# Editing a helical minibinder against an FHA domain

The target is an FHA domain-containing protein from Chloroflexota.

Target sequence: MDLTMTIIIMSGVEDGTQLPFDANADGAINEGHWKISIGRREDNVLRLRNDTFVSRQHAYLHWRDSRWWLEDNSSTNGTFIENKSDFFNDIPVKGIVPIEVGQLFRIGRTWLRIQSDG

Starting binder: METAREAVERLAREAREEVRRLAREGDFNGFRELAREILREVAAVGDYDPEVHAELNAEGRRQLELYIRVREEERRAQ

A model of the two together, with the target as the first chain:
Amino acid sequence: MDLTMTIIIMSGVEDGTQLPFDANADGAINEGHWKISIGRREDNVLRLRNDTFVSRQHAYLHWRDSRWWLEDNSSTNGTFIENKSDFFNDIPVKGIVPIEVGQLFRIGRTWLRIQSDG
Amino acid sequence: METAREAVERLAREAREEVRRLAREGDFNGFRELAREILREVAAVGDYDPEVHAELNAEGRRQLELYIRVREEERRAQ
Repeated sequence: MDLTMTIIIMSGVEDGTQLPFDANADGAINEGHWKISIGRREDNVLRLRNDTFVSRQHAYLHWRDSRWWLEDNSSTNGTFIENKSDFFNDIPVKGIVPIEVGQLFRIGRTWLRIQSDG
Repeated sequence: METAREAVERLAREAREEVRRLAREGDFNGFRELAREILREVAAVGDYDPEVHAELNAEGRRQLELYIRVREEERRAQ
């Protein structure tokens, strides 16, 4: 699978960090499904070590069916996405939901987005 | 007296420079707090309704795009 993705951290001490990922080097691939772990523990693909509100294994990003999905892994402080219909009320992720490139999501207290291809 | 729609337009205009400042500083949580303050002020106007809410939501989206653009420009300049 020839696929890359960049995460932009939007808040906290790591604000502005661009984290490139490559499906051939990062995470796990199974028949067109690319899975990227998110958490505070150092063996996560996307490690958020500076946010104490992030669980050790907090969430996953999935590329499958030609789109991104965000899954909450029963995190203590939750996973959220921005609400395009109501900018002021974040939507808690229960299980797994689709997300779009550029759509803001929050892991613990850290806001992130998938960088648009341009 | 000022209507809710007029309040959205005024508060958005007044907030624009503060949004730019927060973006240059990288204070995303401050940006979101500013957006919540504007919502509270508009919601206190007696004629707040779903159409005004939609306009406020659209303005919040425009301010987010401004924040992102200014933050990216600031990051690249460093």

Every structure and every effect on binding described here comes from computation, not from an experiment.

## Helix 3 and the target's F87–F88 loop

The first mutant, N57->D, is predicted to be binding-neutral. The binder's N57 hydrogen-bonds to the backbone of target K84 and F87. Aspartate keeps only the F87 bond and sits near the target's like-charged D86, but binder R61 gains backbone bonds to target N83 and K84, which may compensate. The starting design remains the reference, the best design so far, on which each mutant is built. Only improvements carry forward.

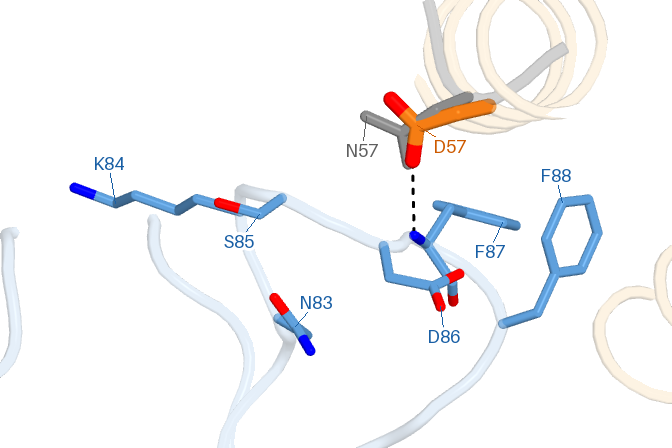
N57->D beside target residues N83 to F88, with the old side chain gray, the new one orange and the target's residues blue. The close-ups each come from a single predicted structure, whose polar contacts are dashed; the description keeps to bonds found in a majority of the models.

For binding, H53->T with I68->L presumably makes the binder inferior to the reference. Threonine gives up the histidine's hydrogen bond to target D86 and its packing against F88, while leucine only grazes target M10. Either edit could be responsible.

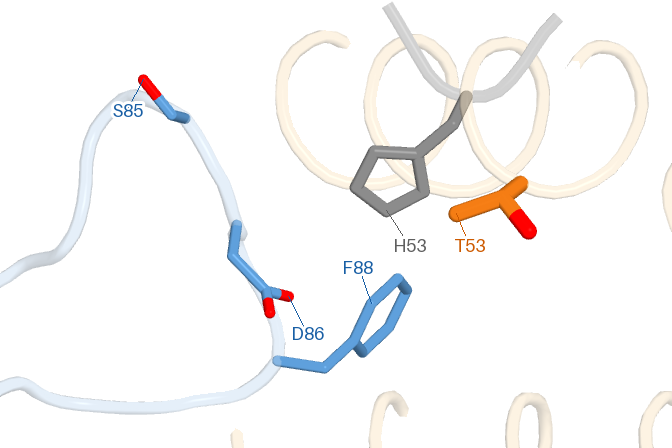
H53->T with target S85, D86 and F88.

Against the reference, R36->K with G60->M is predicted to bind better. Binder position 36 hardly reaches target F88 before or after. Methionine, however, lies against both target F87 and F88, where glycine offered almost nothing. Filling that space is the likelier explanation, though the edits come together. Both enter the new reference.

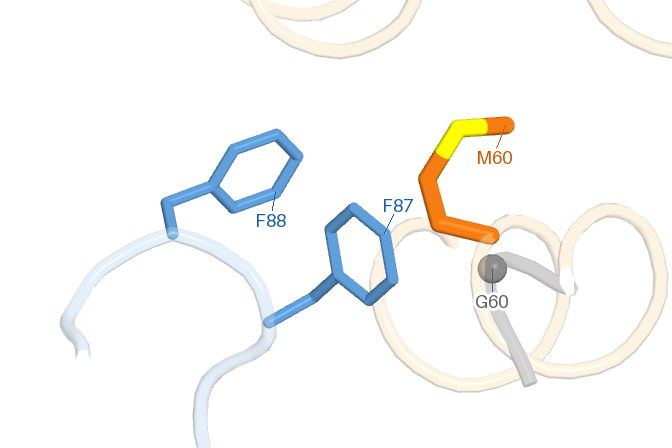
G60->M with target F87 and F88.

## The end of helix 3

R75->P is neutral for modelled binding. Proline drops the arginine's contact with target G16, but also removes a positive charge near target R113. These effects may cancel, or a position so near the binder's end may matter little. R75 stays.

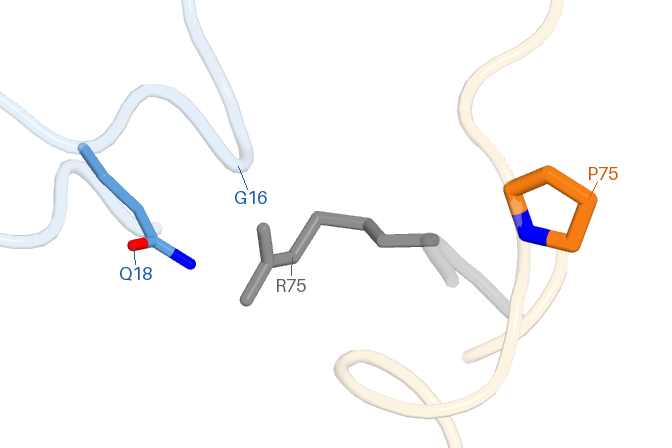
R75->P with target G16 and Q18.

## Around the target's aromatic side chains

In binding terms, R32->Y is expected to leave the binder far inferior to the reference. Arginine forms a salt bridge with target D90 and rests against W111. Tyrosine keeps the W111 contact and adds target F87, but loses the bridge, apparently a poor trade for this bulky, polar-tipped ring.

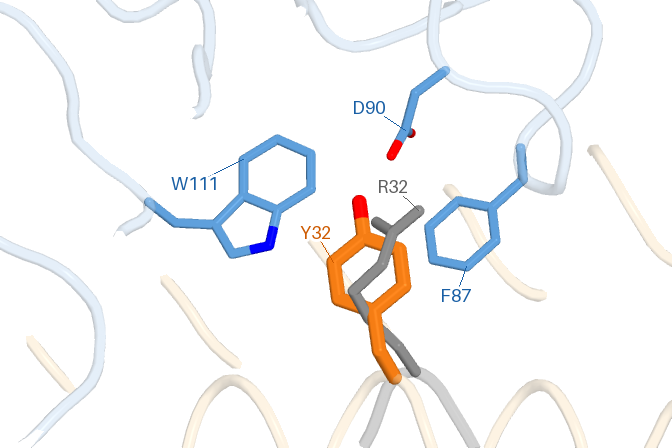
R32->Y with target F87, D90 and W111.

Compared with the reference, L56->W comes out far worse in predicted binding. Both side chains contact target F88, yet farther along the helix, binder I68 loses target M10. The larger ring may shift how the helix sits.

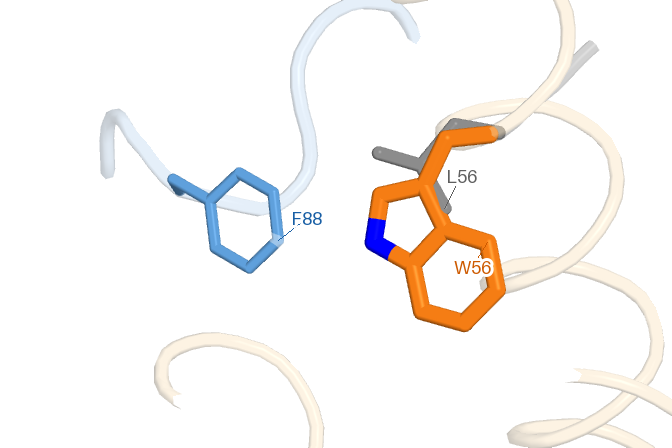
L56->W with target F88.

N57->Q is a large predicted loss for binding. Glutamine keeps the bond to target F87's backbone, loses the one to K84, and reaches D86 and F88 instead. As it bonds to target D86, binder H53 stops doing so, suggesting that one extra methylene upsets the local polar network.

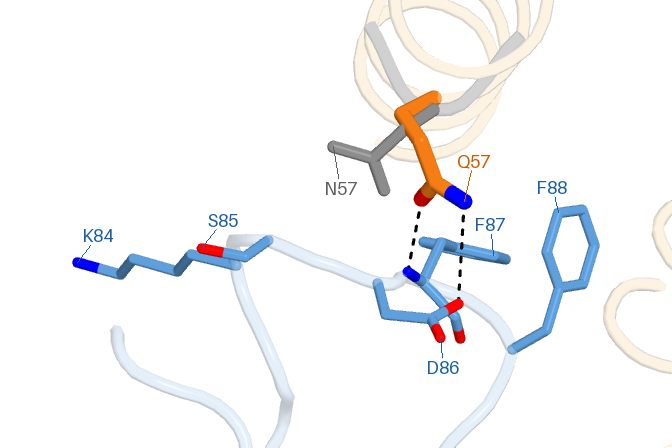
N57->Q with target residues K84 to F88.

R32->F presumably makes for a binder inferior to the reference, though by less than tyrosine does. Phenylalanine likewise meets target F87 and W111 at the cost of the D90 salt bridge, and binder N57 loses its bond to target K84. The milder penalty hints that tyrosine's hydroxyl carries a cost of its own.

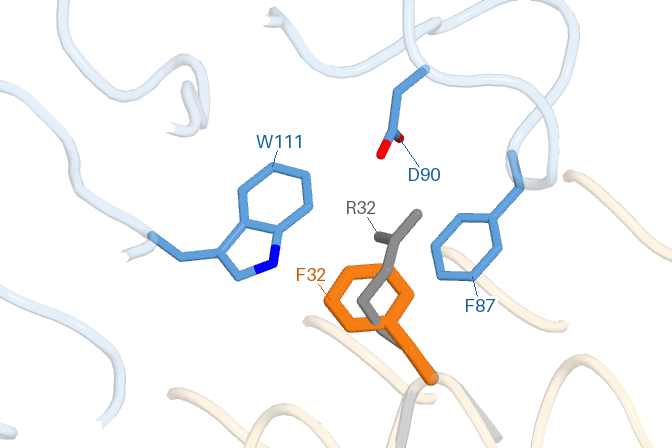
R32->F with target F87, D90 and W111.

Next to the reference, L39->E with M60->K is computed to bind far worse. Glutamate replaces leucine's packing against target F88 with a negative charge near target D86. Lysine still reaches both target phenylalanines, but brings a charge to a greasy surface. Both changes are plausible liabilities.

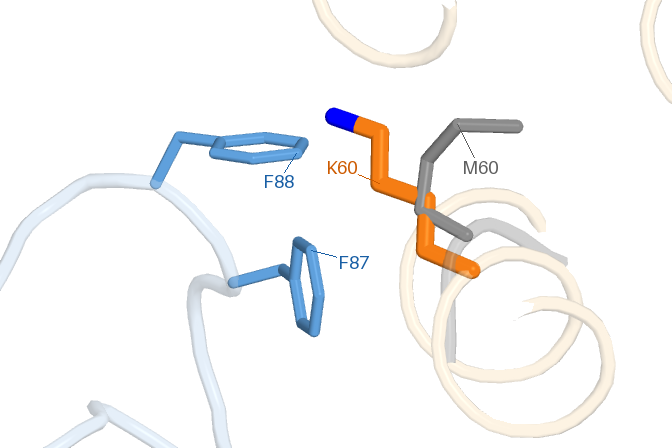
M60->K with target F87 and F88.

M60->L is a heavy loss for modelled binding. Leucine still touches target F87 and F88, but binder L56 loses target F88 and binder H53 loses its bond to target D86. Leucine's short, forked shape may fit these rings in a way that unsettles its neighbours.

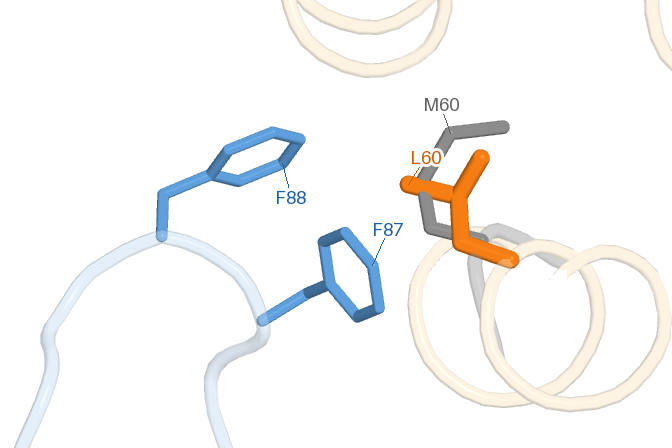
M60->L with target F87 and F88.

As a binder, the mutant combining A35->V and I68->T is presumably far inferior to the reference. Valine adds target F88 to alanine's contact with F87, while threonine lets go of target M10 and only brushes R113. Crowding at the first site or lost hydrophobic contact at the second could explain it.

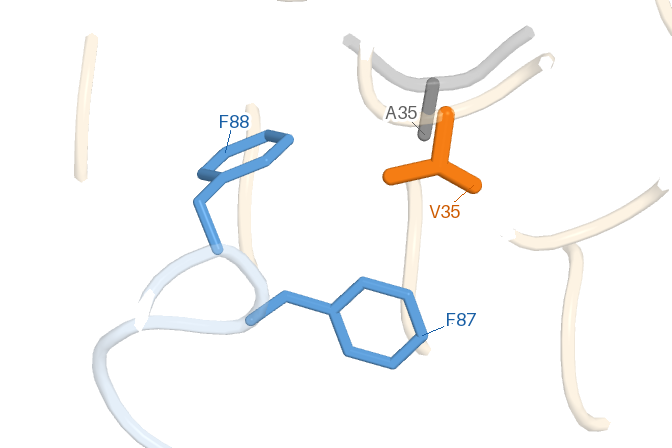
A35->V with target F87 and F88.

Set against the reference, L39->F with H53->E gives much worse predicted binding. Phenylalanine preserves leucine's contact with target F88. Glutamate loses the histidine's contact with that ring and faces target D86 with a like charge instead of a hydrogen bond. Repulsion is a reasonable suspect, although the added bulk may also hurt.

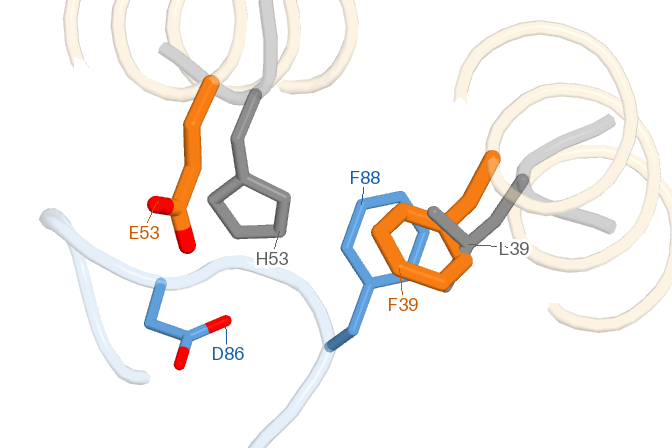
H53->E and L39->F with target D86 and F88.

L39->V is a large loss for computed binding. Valine still meets target F88, but the surroundings rearrange: binder H53 bonds to the backbone of target S85 instead of to D86, and binder L56 slips off target F88. The shorter, beta-branched side chain seems to seat the loop differently.

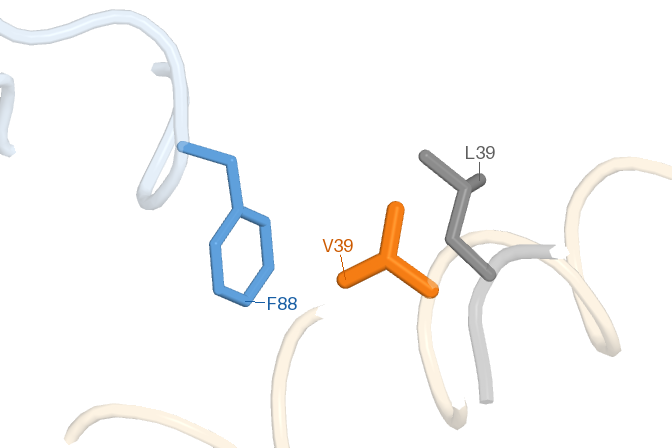
L39->V with target F88.

## The target's E82 and the M10 patch

For binding, R61->G with I68->T is expected to put the binder far below the reference. Glycine erases a salt bridge to target E82 and packing against K84, and may also loosen the helix. Threonine again abandons target M10. Both mutants containing I68->T fare badly, but neither tests it alone.

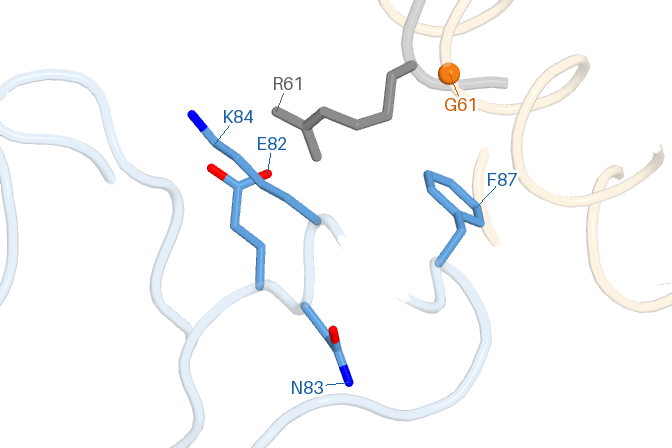
R61->G with target E82, N83, K84 and F87.

Relative to the reference, F28->K with F31->W is predicted to bind far worse. Binder F28 normally covers target M10, L104 and W111, while binder F31 meets target F87. The mutant cannot be placed reliably on the target, so its contacts offer no explanation. Adding charge and bulk to a hydrophobic face is one possible cause.

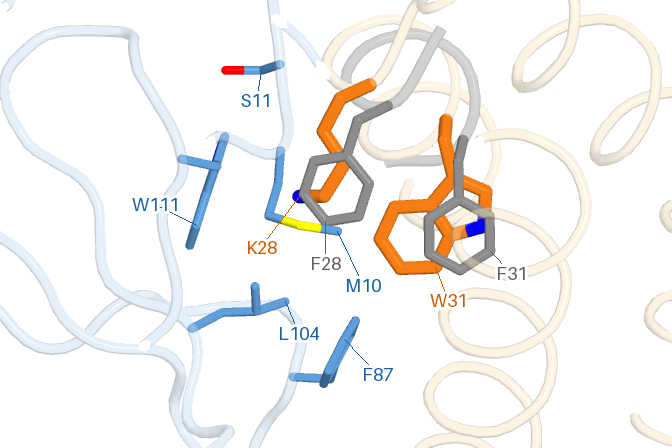
F28->K and F31->W with target M10, S11, F87, L104 and W111.

## Both sides of the target's F87

N57->S is a predicted gain for binding, and it joins the reference. Serine keeps the hydrogen bond to target F87's backbone and drops the one to K84, so no new contact accounts for the gain. With aspartate tolerated and glutamine costly, a short polar side chain may simply fit beneath the loop more easily.

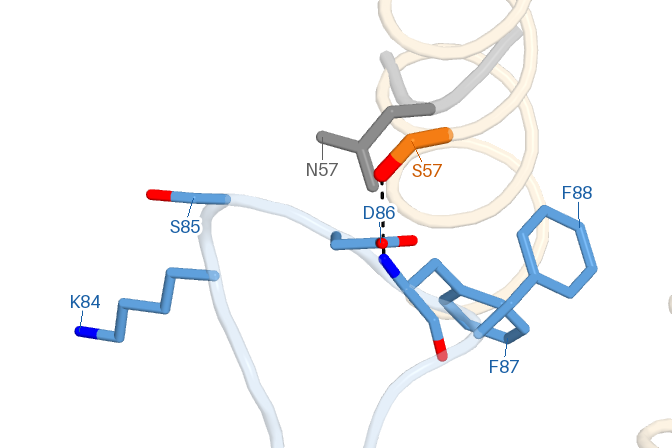
N57->S with target residues K84 to F88.

In terms of binding, M60->W presumably leaves the binder on par with the reference. Tryptophan contacts target F87 and F88 just as methionine does. Given leucine's poor showing, reach and shape appear to count for more than hydrophobicity alone. Methionine stays.

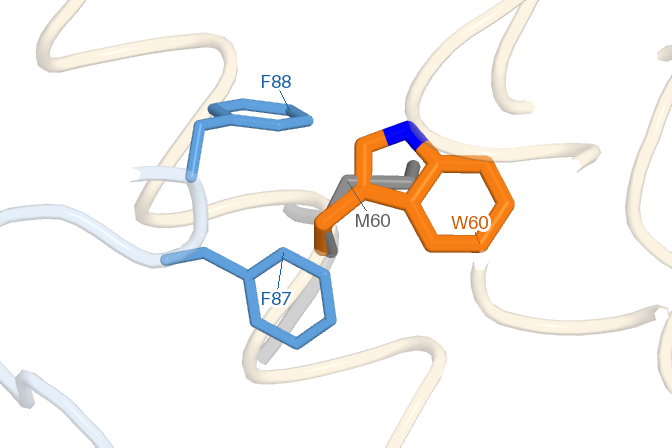
M60->W with target F87 and F88.

Against the reference, R32->L is computed to bind better, and it is carried forward. Leucine gives up the salt bridge to target D90 and packs against F87 and W111, the same exchange that tyrosine and phenylalanine make. A compact aliphatic group may fit where a rigid ring does not, although the aromatic mutants also lack the serine at binder position 57.

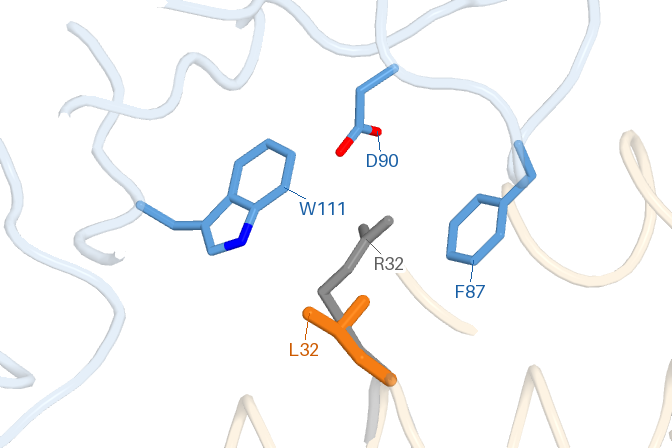
R32->L with target F87, D90 and W111.

F31->Y with L32->V is a large loss for predicted binding. Tyrosine retains the contact with target F87, while valine holds neither F87 nor W111. Valine is probably too short, though the new hydroxyl may share the blame.

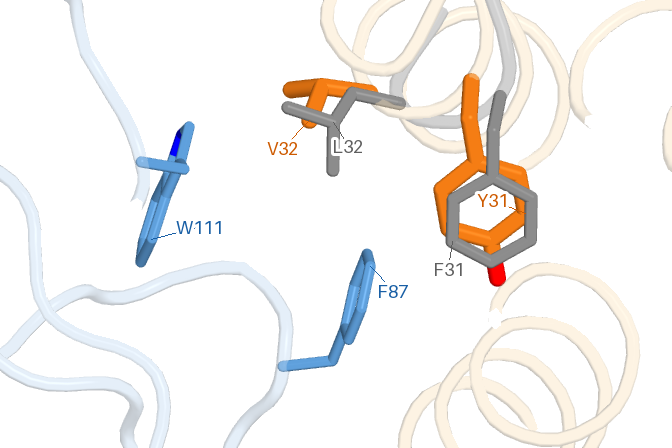
L32->V and F31->Y with target F87 and W111.

## The whole interface

The best design carries R32->L, R36->K, N57->S and G60->M. It is predicted to bind far better than the starting design, and its interface is modelled with confidence.

Final binder: METAREAVERLAREAREEVRRLAREGDFNGFLELAKEILREVAAVGDYDPEVHAELSAEMRRQLELYIRVREEERRAQ

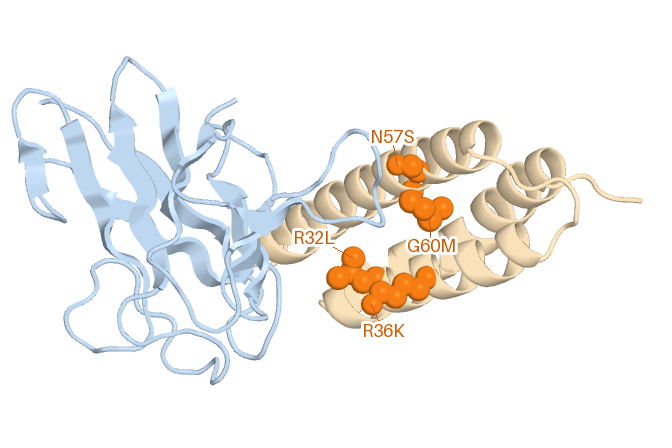
The final complex, with the target pale blue, the binder pale orange and the side chains that differ from the start as orange spheres.

The predictions favor a closely fitted hydrophobic cradle for the target's F87 and F88, built from binder F31, L32, A35, L39, L56, M60 and L64. Shape matters throughout. Leucine is the best residue tried at 32, and it beats valine at 39 and tryptophan at 56, while position 60 prefers methionine or tryptophan. Alongside, binder F28 covers the target's M10, L104 and W111, with binder I68 also resting on M10.

Around this core, the favored binder has a small hydrogen-bonding residue at 57 for the target's F87 backbone, H53 for target D86, and R61 beside target K84. Support for binder positions 28, 31, 35, 53, 61 and 68 comes only from paired edits. Binder R71 and E72 form salt bridges with target D15 and R113, but no mutant tests them.

The predictions argue against aromatic rings at binder position 32, glutamine at 57 and leucine at 60. More tentatively, they also disfavor charges within the hydrophobic face and acidic side chains at 39 or 53, next to the target's D86.